The starting design is a 70-residue minibinder whose three helices lie against a mostly helical surface of its target, a bacterial DNA-binding transcriptional regulator of the ArsR family. Every structure and binding effect described here is computed, and none has been measured.

Target sequence: MGSAMGSDVLDLTFAALADPTRRAMLARLASGEATVNELAEPFALSQPAISKHLKVLERAGLISRSRAAQTRPCRLEAARLQEVAQWVAPYRALWEDSFDRLDALLQSTQPATTTSTPTPKGKRHVRKP

Starting binder sequence: SPPSFYTMALLNFVYLWVKLSREYGVTIEELLEGLGVLADAQQAGMSEEEFERLYQRQRERMEEIARAKA

A model of the two together, with the target as the first chain:
Amino acid sequence: MGSAMGSDVLDLTFAALADPTRRAMLARLASGEATVNELAEPFALSQPAISKHLKVLERAGLISRSRAAQTRPCRLEAARLQEVAQWVAPYRALWEDSFDRLDALLQSTQPATTTSTPTPKGKRHVRKP
Amino acid sequence: SPPSFYTMALLNFVYLWVKLSREYGVTIEELLEGLGVLADAQQAGMSEEEFERLYQRQRERMEEIARAKA
Repeated sequence: MGSAMGSDVLDLTFAALADPTRRAMLARLASGEATVNELAEPFALSQPAISKHLKVLERAGLISRSRAAQTRPCRLEAARLQEVAQWVAPYRALWEDSFDRLDALLQSTQPATTTSTPTPKGKRHVRKP
Repeated sequence: SPPSFYTMALLNFVYLWVKLSREYGVTIEELLEGLGVLADAQQAGMSEEEFERLYQRQRERMEEIARAKA
């Protein structure tokens, strides 16, 4: 059994996002689909370099390319990010519970019902900043 | 193999964005901005201690963006 969103897929996704050029391409695609030529225009990169970036994004599932049009425009696949969020959801609750428990323990060394609503963060060093 | 501390933090940041996007319309550009800060820091070898503080600042920034849209 592998998880549906195993570490290999997660690693591909974050490797794809670790490059500022690929992030800029994704930001452009957030405004609408674009052909390879349109994506390449703001970058001083060769066609093979652009194609390499697009392959990384496509393998990570962060973009798709149409097969219906001759220009094969690229589209952002936000659904991949929603799949990541679904995978994280059970682990997130565990992490939040552990953090809340530690914070409550540290605050129990002060009267819990003291006054006012100052910002409670930053004063406790409940974890190393 | 299980995801690293850095990968889990980045995943939780995406999770936060999905929730705030649906409820408040935080944009994918706003997500990518924060993710970029975190991904660059990870790639530069930032310690886990410093990364946690950076993550908290990026989380707070996204929550502020969401409140401004509410």

The binder's first helix runs along a largely hydrophobic stretch of the target, from Leu81 to Trp95, and also meets the target's Leu10 and Phe14. The second helix covers the target's Leu26, Ala27, Ala30 and Leu76, and its Asp40 forms a salt bridge with the target's Arg23. From the third helix, Glu52 touches the target's Arg127. Each round compares a variant with the reference, the best design up to that point.

The first round makes the substitutions I28V/E52A, and in simulations of the complex this variant is predicted to bind more favorably than the starting design. Binder Val28 keeps the isoleucine's contacts with the target's Ala30 and Leu76. The pose shifts: binder position 52 leaves target Arg127 for Leu102, a suitable nonpolar partner for alanine, and binder Arg53 reaches target Leu106, while the first helix gives up some packing. This round alone cannot apportion the credit. Both substitutions enter the reference.

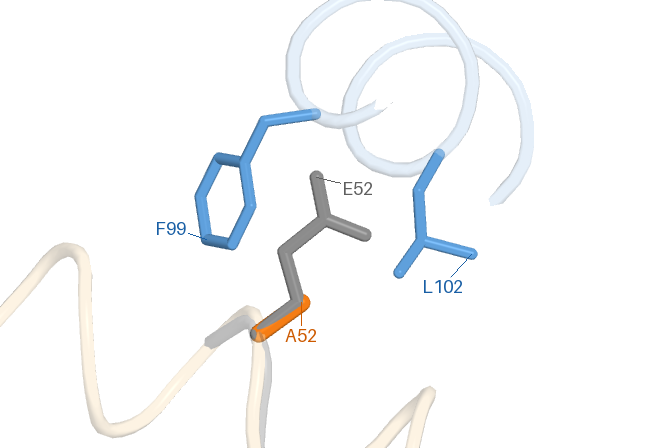
E52A near target Phe99 and Leu102, with the old binder laid onto the new pose, the old side chain gray, the new one orange and target residues blue. Throughout, dashed lines are the polar contacts of just the one model drawn; some don't hold up in repeat predictions, and the text doesn't count them.

Taken as a pair, M8F/R53F appears to disfavor binding in the predictions. In the reference, binder Met8 lies against the target's Val88, Tyr91 and Trp95, and binder Arg53 against its Leu106. The variant cannot be placed reliably on the target, so its contacts are unknown. A rigid ring may fit poorly where a flexible chain sat, at either position. The reference stands.

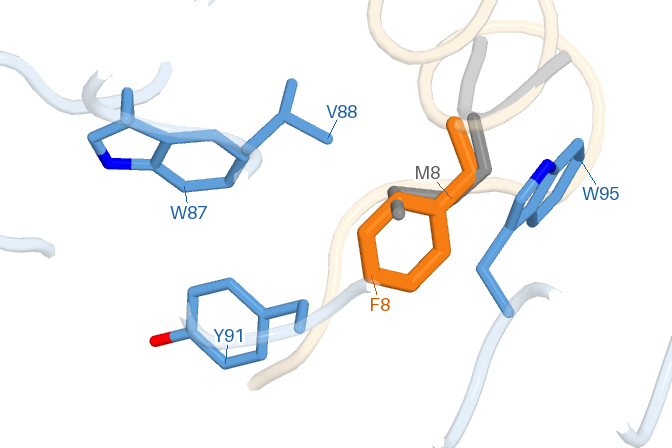
M8F with target Trp87, Val88, Tyr91 and Trp95.

The V28I/E29P variant shows better predicted binding. The binder's restored Ile28 adds target Leu81 to Ala30 and Leu76, and Pro29 touches both Ala27 and Ala30 of the target, where glutamate met only Ala27. Proline is often tolerated near the start of a helix, and its compact nonpolar ring plausibly suits these alanines. Both substitutions are carried forward.

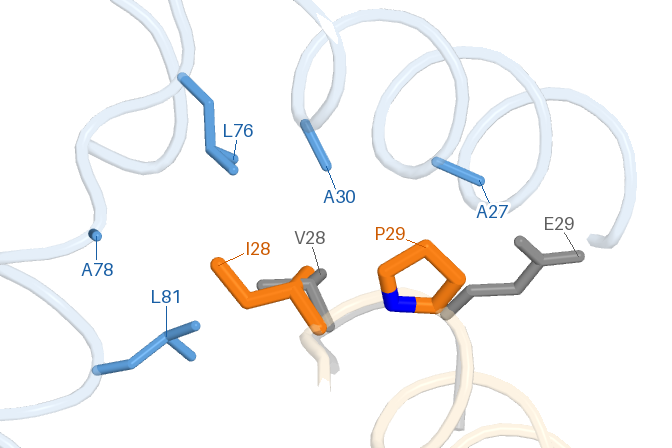
V28I/E29P with target Ala27, Ala30, Leu76, Ala78 and Leu81.

Once P29N is introduced, the modelled interaction weakens sharply. Binder Asn29 still touches the target's Ala27 but loses Ala30, and contacts elsewhere rearrange. Asparagine thus resembles the earlier glutamate, suggesting that this small hydrophobic patch prefers proline's ring to a polar side chain. Pro29 stays.

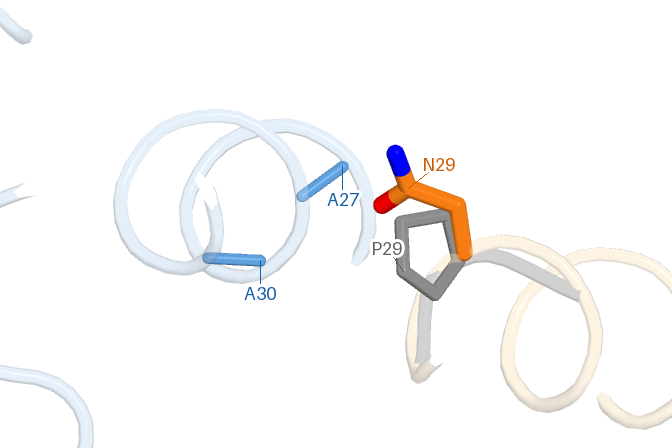
P29N beside target Ala27 and Ala30.

In simulations, the V14I/R59Y variant is predicted to bind less favorably than the reference. Binder Val14 touches the target's Phe14, Leu81 and Val84, whereas the larger isoleucine keeps only Leu81, and its neighbours Leu11 and Tyr15 also lose some packing. Binder position 59 has no lasting target contact in either form. Crowding along the first helix is a reasonable, though unproven, explanation, and neither substitution is kept.

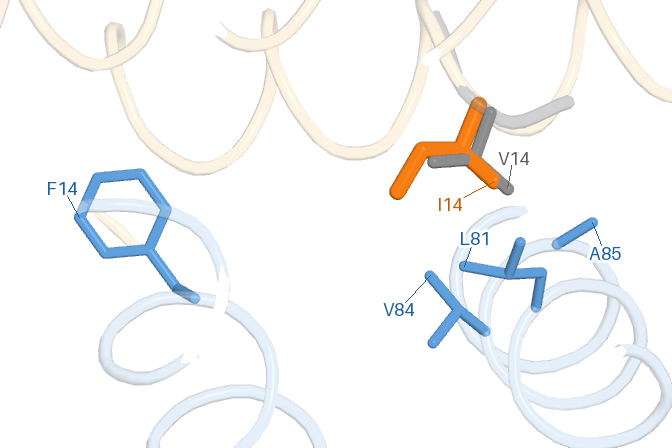
V14I among target Phe14, Leu81, Val84 and Ala85.

Taken together, the substitutions L32M/R67E are predicted to disfavor binding strongly. Binder Met32 retains leucine's contacts with the target's Leu26 and Ala27 and extends to Leu17 and Arg23. However, the pose shifts, and the binder's Met8, Tyr15 and Leu35 lose the target's Tyr91, Val88 and Leu17, respectively. A local gain may therefore cost packing elsewhere. Binder position 67 makes no steady contact, though its charge reversal could also matter. The pair is dropped.

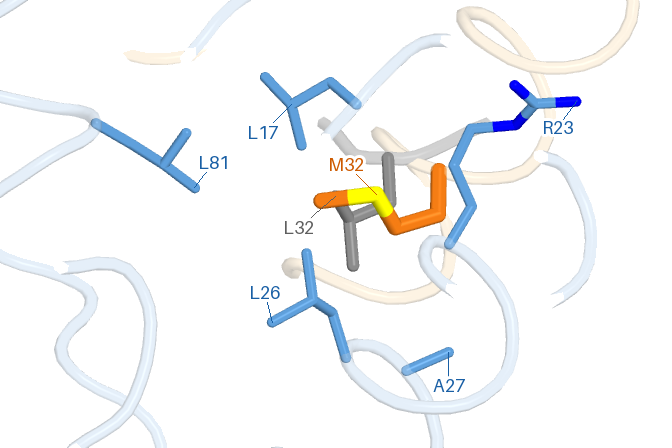
L32M with target Leu17, Arg23, Leu26, Ala27 and Leu81.

The A9P/R67Y variant shows much poorer computed binding. Binder Ala9 rests on the target's Trp95, but proline meets Phe99 instead, and binder Phe5 loses Trp95 too. Binder position 67 again has no steady partner. Unlike Pro29, this proline lies further into its helix, where the missing backbone hydrogen bond could cause distortion. The reference is retained.

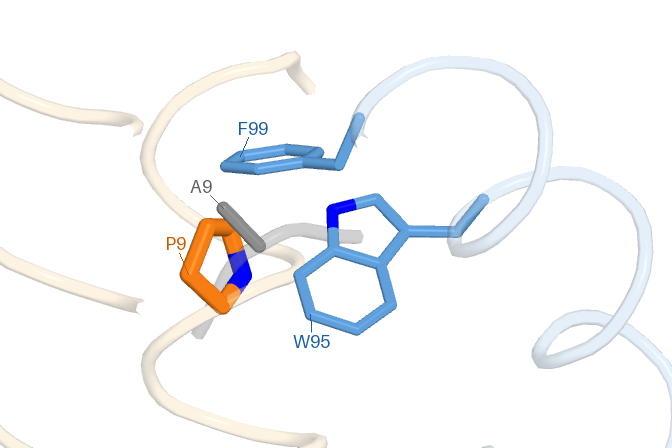
A9P beside target Trp95 and Phe99.

Once M8D/G36Y is introduced, the predicted interaction weakens greatly, and no trustworthy pose emerges. In the reference, binder Met8 lies on the target's Tyr91 and Trp95, while binder Gly36 only grazes its Arg23. Burying a charge against aromatic rings could be costly, as could putting tyrosine in a space occupied by glycine, but the two effects cannot be separated. Neither substitution is adopted.

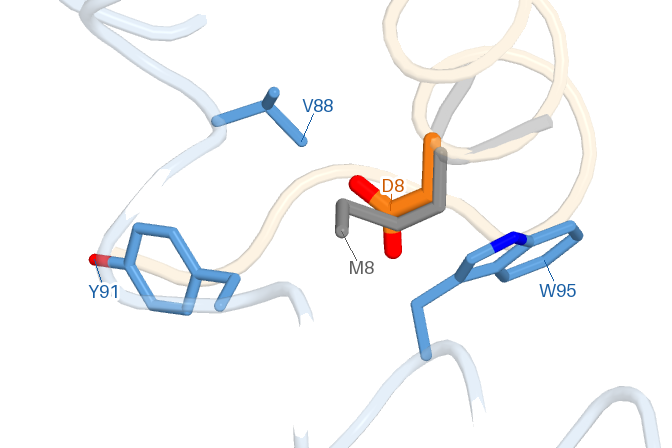
M8D with target Val88, Tyr91 and Trp95, the variant laid onto the earlier design's pose.

Simulated with the target, the Q43L/R59W variant is expected to bind far less favorably than the reference. Beforehand, binder Gln43 touches Ala18 in a target loop, and binder Arg59 has no persistent partner. The variant's placement is too uncertain for contacts to explain the loss, and it is set aside.

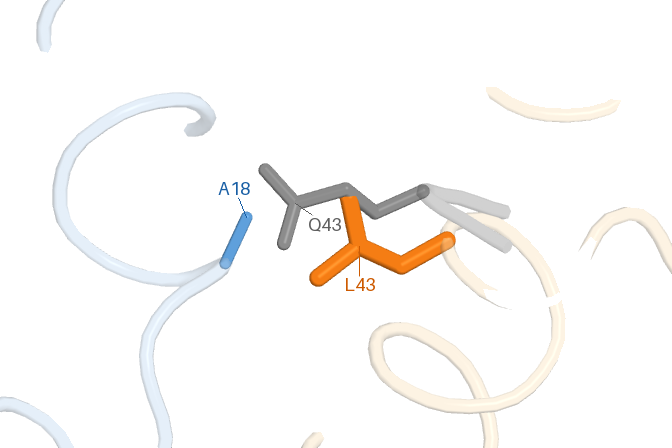
Q43L next to target Ala18.

As a pair, Y15W/L32F appears to disfavor modelled binding heavily. Binder Trp15 keeps tyrosine's contacts with the target's Ala85, Val88 and Arg92, and binder Phe32 adds target Leu17 to Leu26 and Ala27. Yet binder Ile28, one turn from Phe32, loses its hold on the target's Ala30, Leu76 and Leu81. The phenyl ring may prop that end of the helix away, although the tryptophan could contribute too. The reference keeps Tyr15 and Leu32.

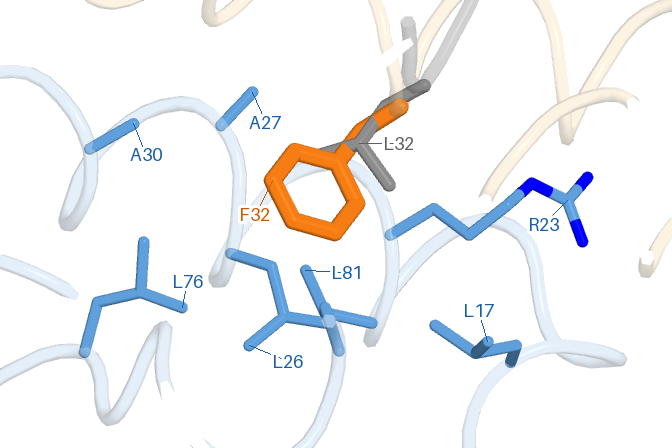
L32F with target Leu17, Arg23, Leu26, Ala27, Ala30, Leu76 and Leu81.

The L11A variant shows far better predicted binding. Binder Leu11 touches the target's Leu10, Phe14, Val84, Trp87 and Val88, of which alanine keeps Phe14, Trp87 and Val88. Meanwhile, binder Met8 gains target Trp87 and binder Val18 gains target Gln82. The likely reading is that leucine overfills this spot and a methyl group lets the helix settle, so a residue with many neighbours need not be one that fits. This variant becomes the reference.

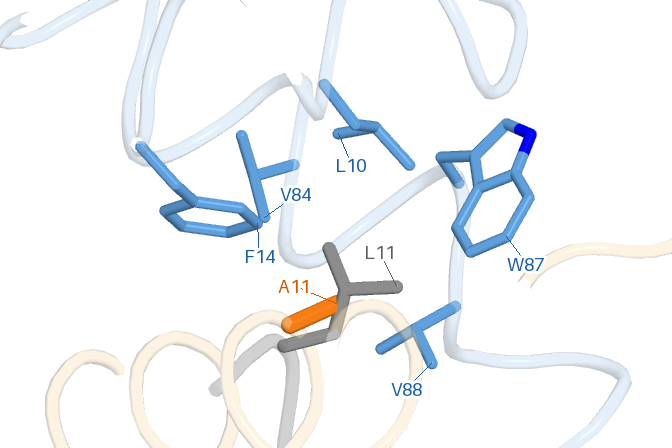
L11A among target Leu10, Phe14, Val84, Trp87 and Val88.

With G36Q introduced, the computed interaction weakens substantially. Binder Gly36 just brushes the target's Leu17 and Arg23. Glutamine makes fuller contact with Arg23, but binder Ala11 loses target Trp87, and the binder's Ile28 and Leu31 both lose target Leu81. Glycine probably lets the second helix lie close, which also fits the earlier result with tyrosine here. Gly36 remains.

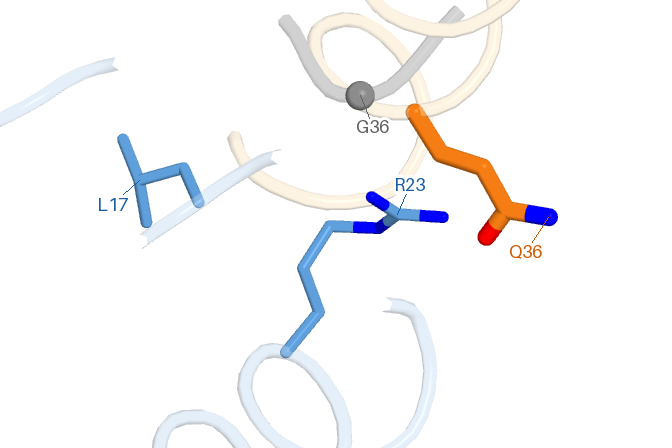
G36Q beside target Leu17 and Arg23.

In the simulated complex, the T7W variant is predicted to bind less favorably than the reference. Binder Thr7 touches only the target's Leu10, while tryptophan also reaches Phe14 and Trp87. Elsewhere, binder Leu31 parts from target Leu81. The large ring may disturb the seating of a region that the binder already covers, and Thr7 is kept.

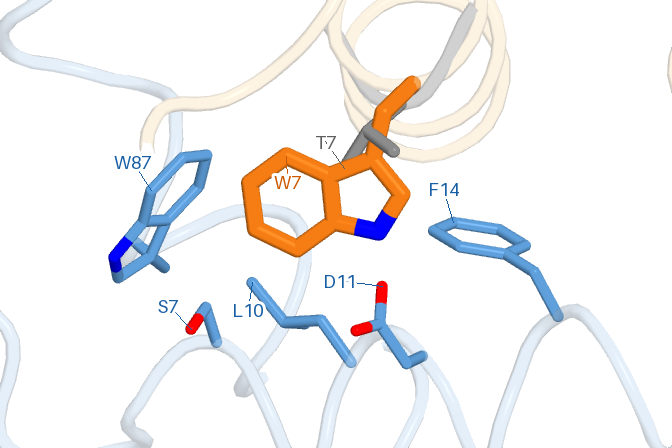
T7W with target Ser7, Leu10, Asp11, Phe14 and Trp87.

Taken on its own, R53E appears binding-neutral in the predictions. Either side chain rests against the target's Leu106, although binder Phe5 loses target Leu102 in the variant. Tolerance of a charge reversal suggests that this contact uses the hydrocarbon stem common to both residues. The reference keeps Arg53.

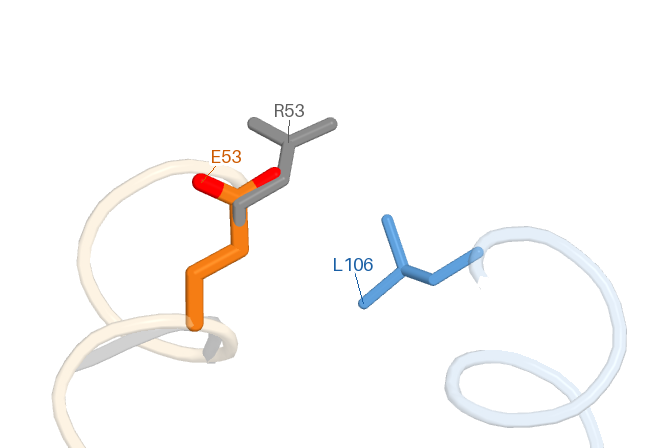
R53E next to target Leu106.

The I28V variant shows essentially unchanged predicted binding. Binder Val28 holds the target's Ala30 and Leu76 and gives up Leu81, apparently at little cost. If the same holds in the earlier designs, their gains probably came from E52A and E29P, the substitutions that accompanied changes at this position. Ile28 stays in the reference.

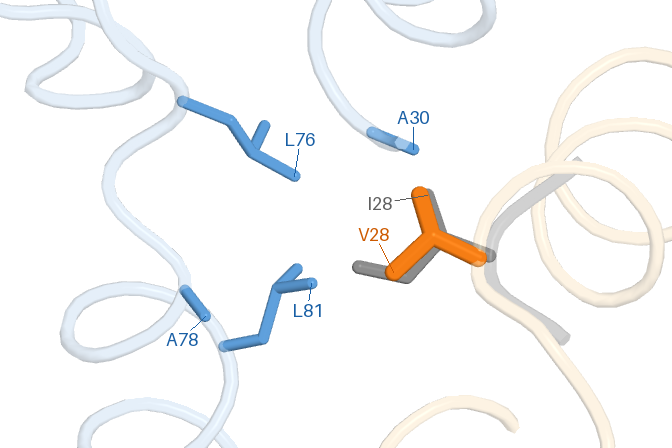
I28V with target Ala30, Leu76, Ala78 and Leu81.

Once A11F/R53W is introduced, the modelled interaction weakens severely. Binder Phe11 keeps target Val88 but trades Phe14 and Trp87 for Leu10 and Val84. Binder Trp53 only skims the target's Leu106 and Gln110, and the binder's Thr7, Leu31 and Ala39 lose packing as well. Overfilling position 11 would agree with the advantage of alanine over leucine, though the tryptophan may share responsibility. The variant is not kept.

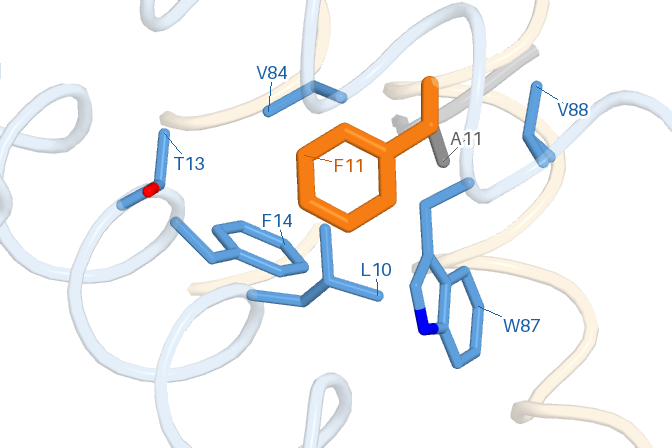
A11F among target Leu10, Thr13, Phe14, Val84, Trp87 and Val88.

The best design overall is therefore L11A/E29P/E52A. It is predicted to bind far better than the starting design, and its interface is modelled with confidence.

Final binder sequence: SPPSFYTMALANFVYLWVKLSREYGVTIPELLEGLGVLADAQQAGMSEEEFARLYQRQRERMEEIARAKA

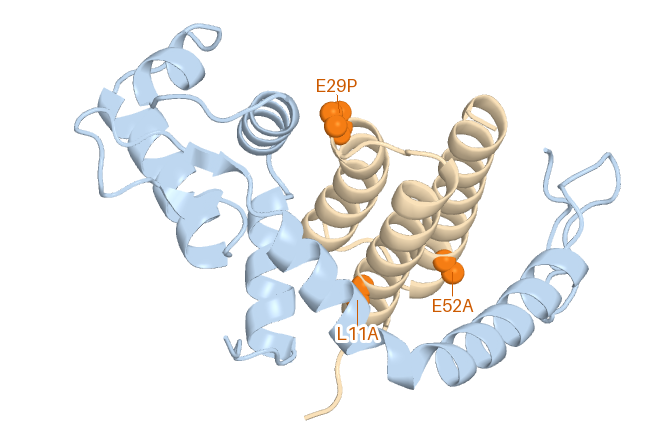
The whole final complex, with the target pale blue, the binder pale orange and the side chains of L11A/E29P/E52A as orange spheres.

Against this target, the predictions favor a closely fitting, mostly nonpolar face. On the binder's first helix, that means a small Ala11 against the target's Phe14, Trp87 and Val88, flanked by a flexible Met8 reaching target Tyr91 and Trp95, a compact Val14 on target Leu81 and Val84, and an aromatic Tyr15 spanning target Ala85 to Arg92. On the second helix, they favor isoleucine or valine at 28, proline at 29 and leucine at 32 over the target's Leu26, Ala27, Ala30 and Leu76, with glycine at 36. Binder Asn12 adds a hydrogen bond to target Arg92, and binder Asp40 a salt bridge to target Arg23. On the third helix, Ala52 suits target Leu102, while position 53 accepts either charge.

The predictions argue most directly against extra bulk at binder positions 7, 11 and 36, and against polar asparagine at 29. With less certainty, because the substitutions came in pairs, they also discourage aspartate or phenylalanine at 8, proline at 9, isoleucine at 14, and methionine or phenylalanine at 32. A larger side chain is best avoided wherever its new contacts come at the expense of packing along the rest of the interface.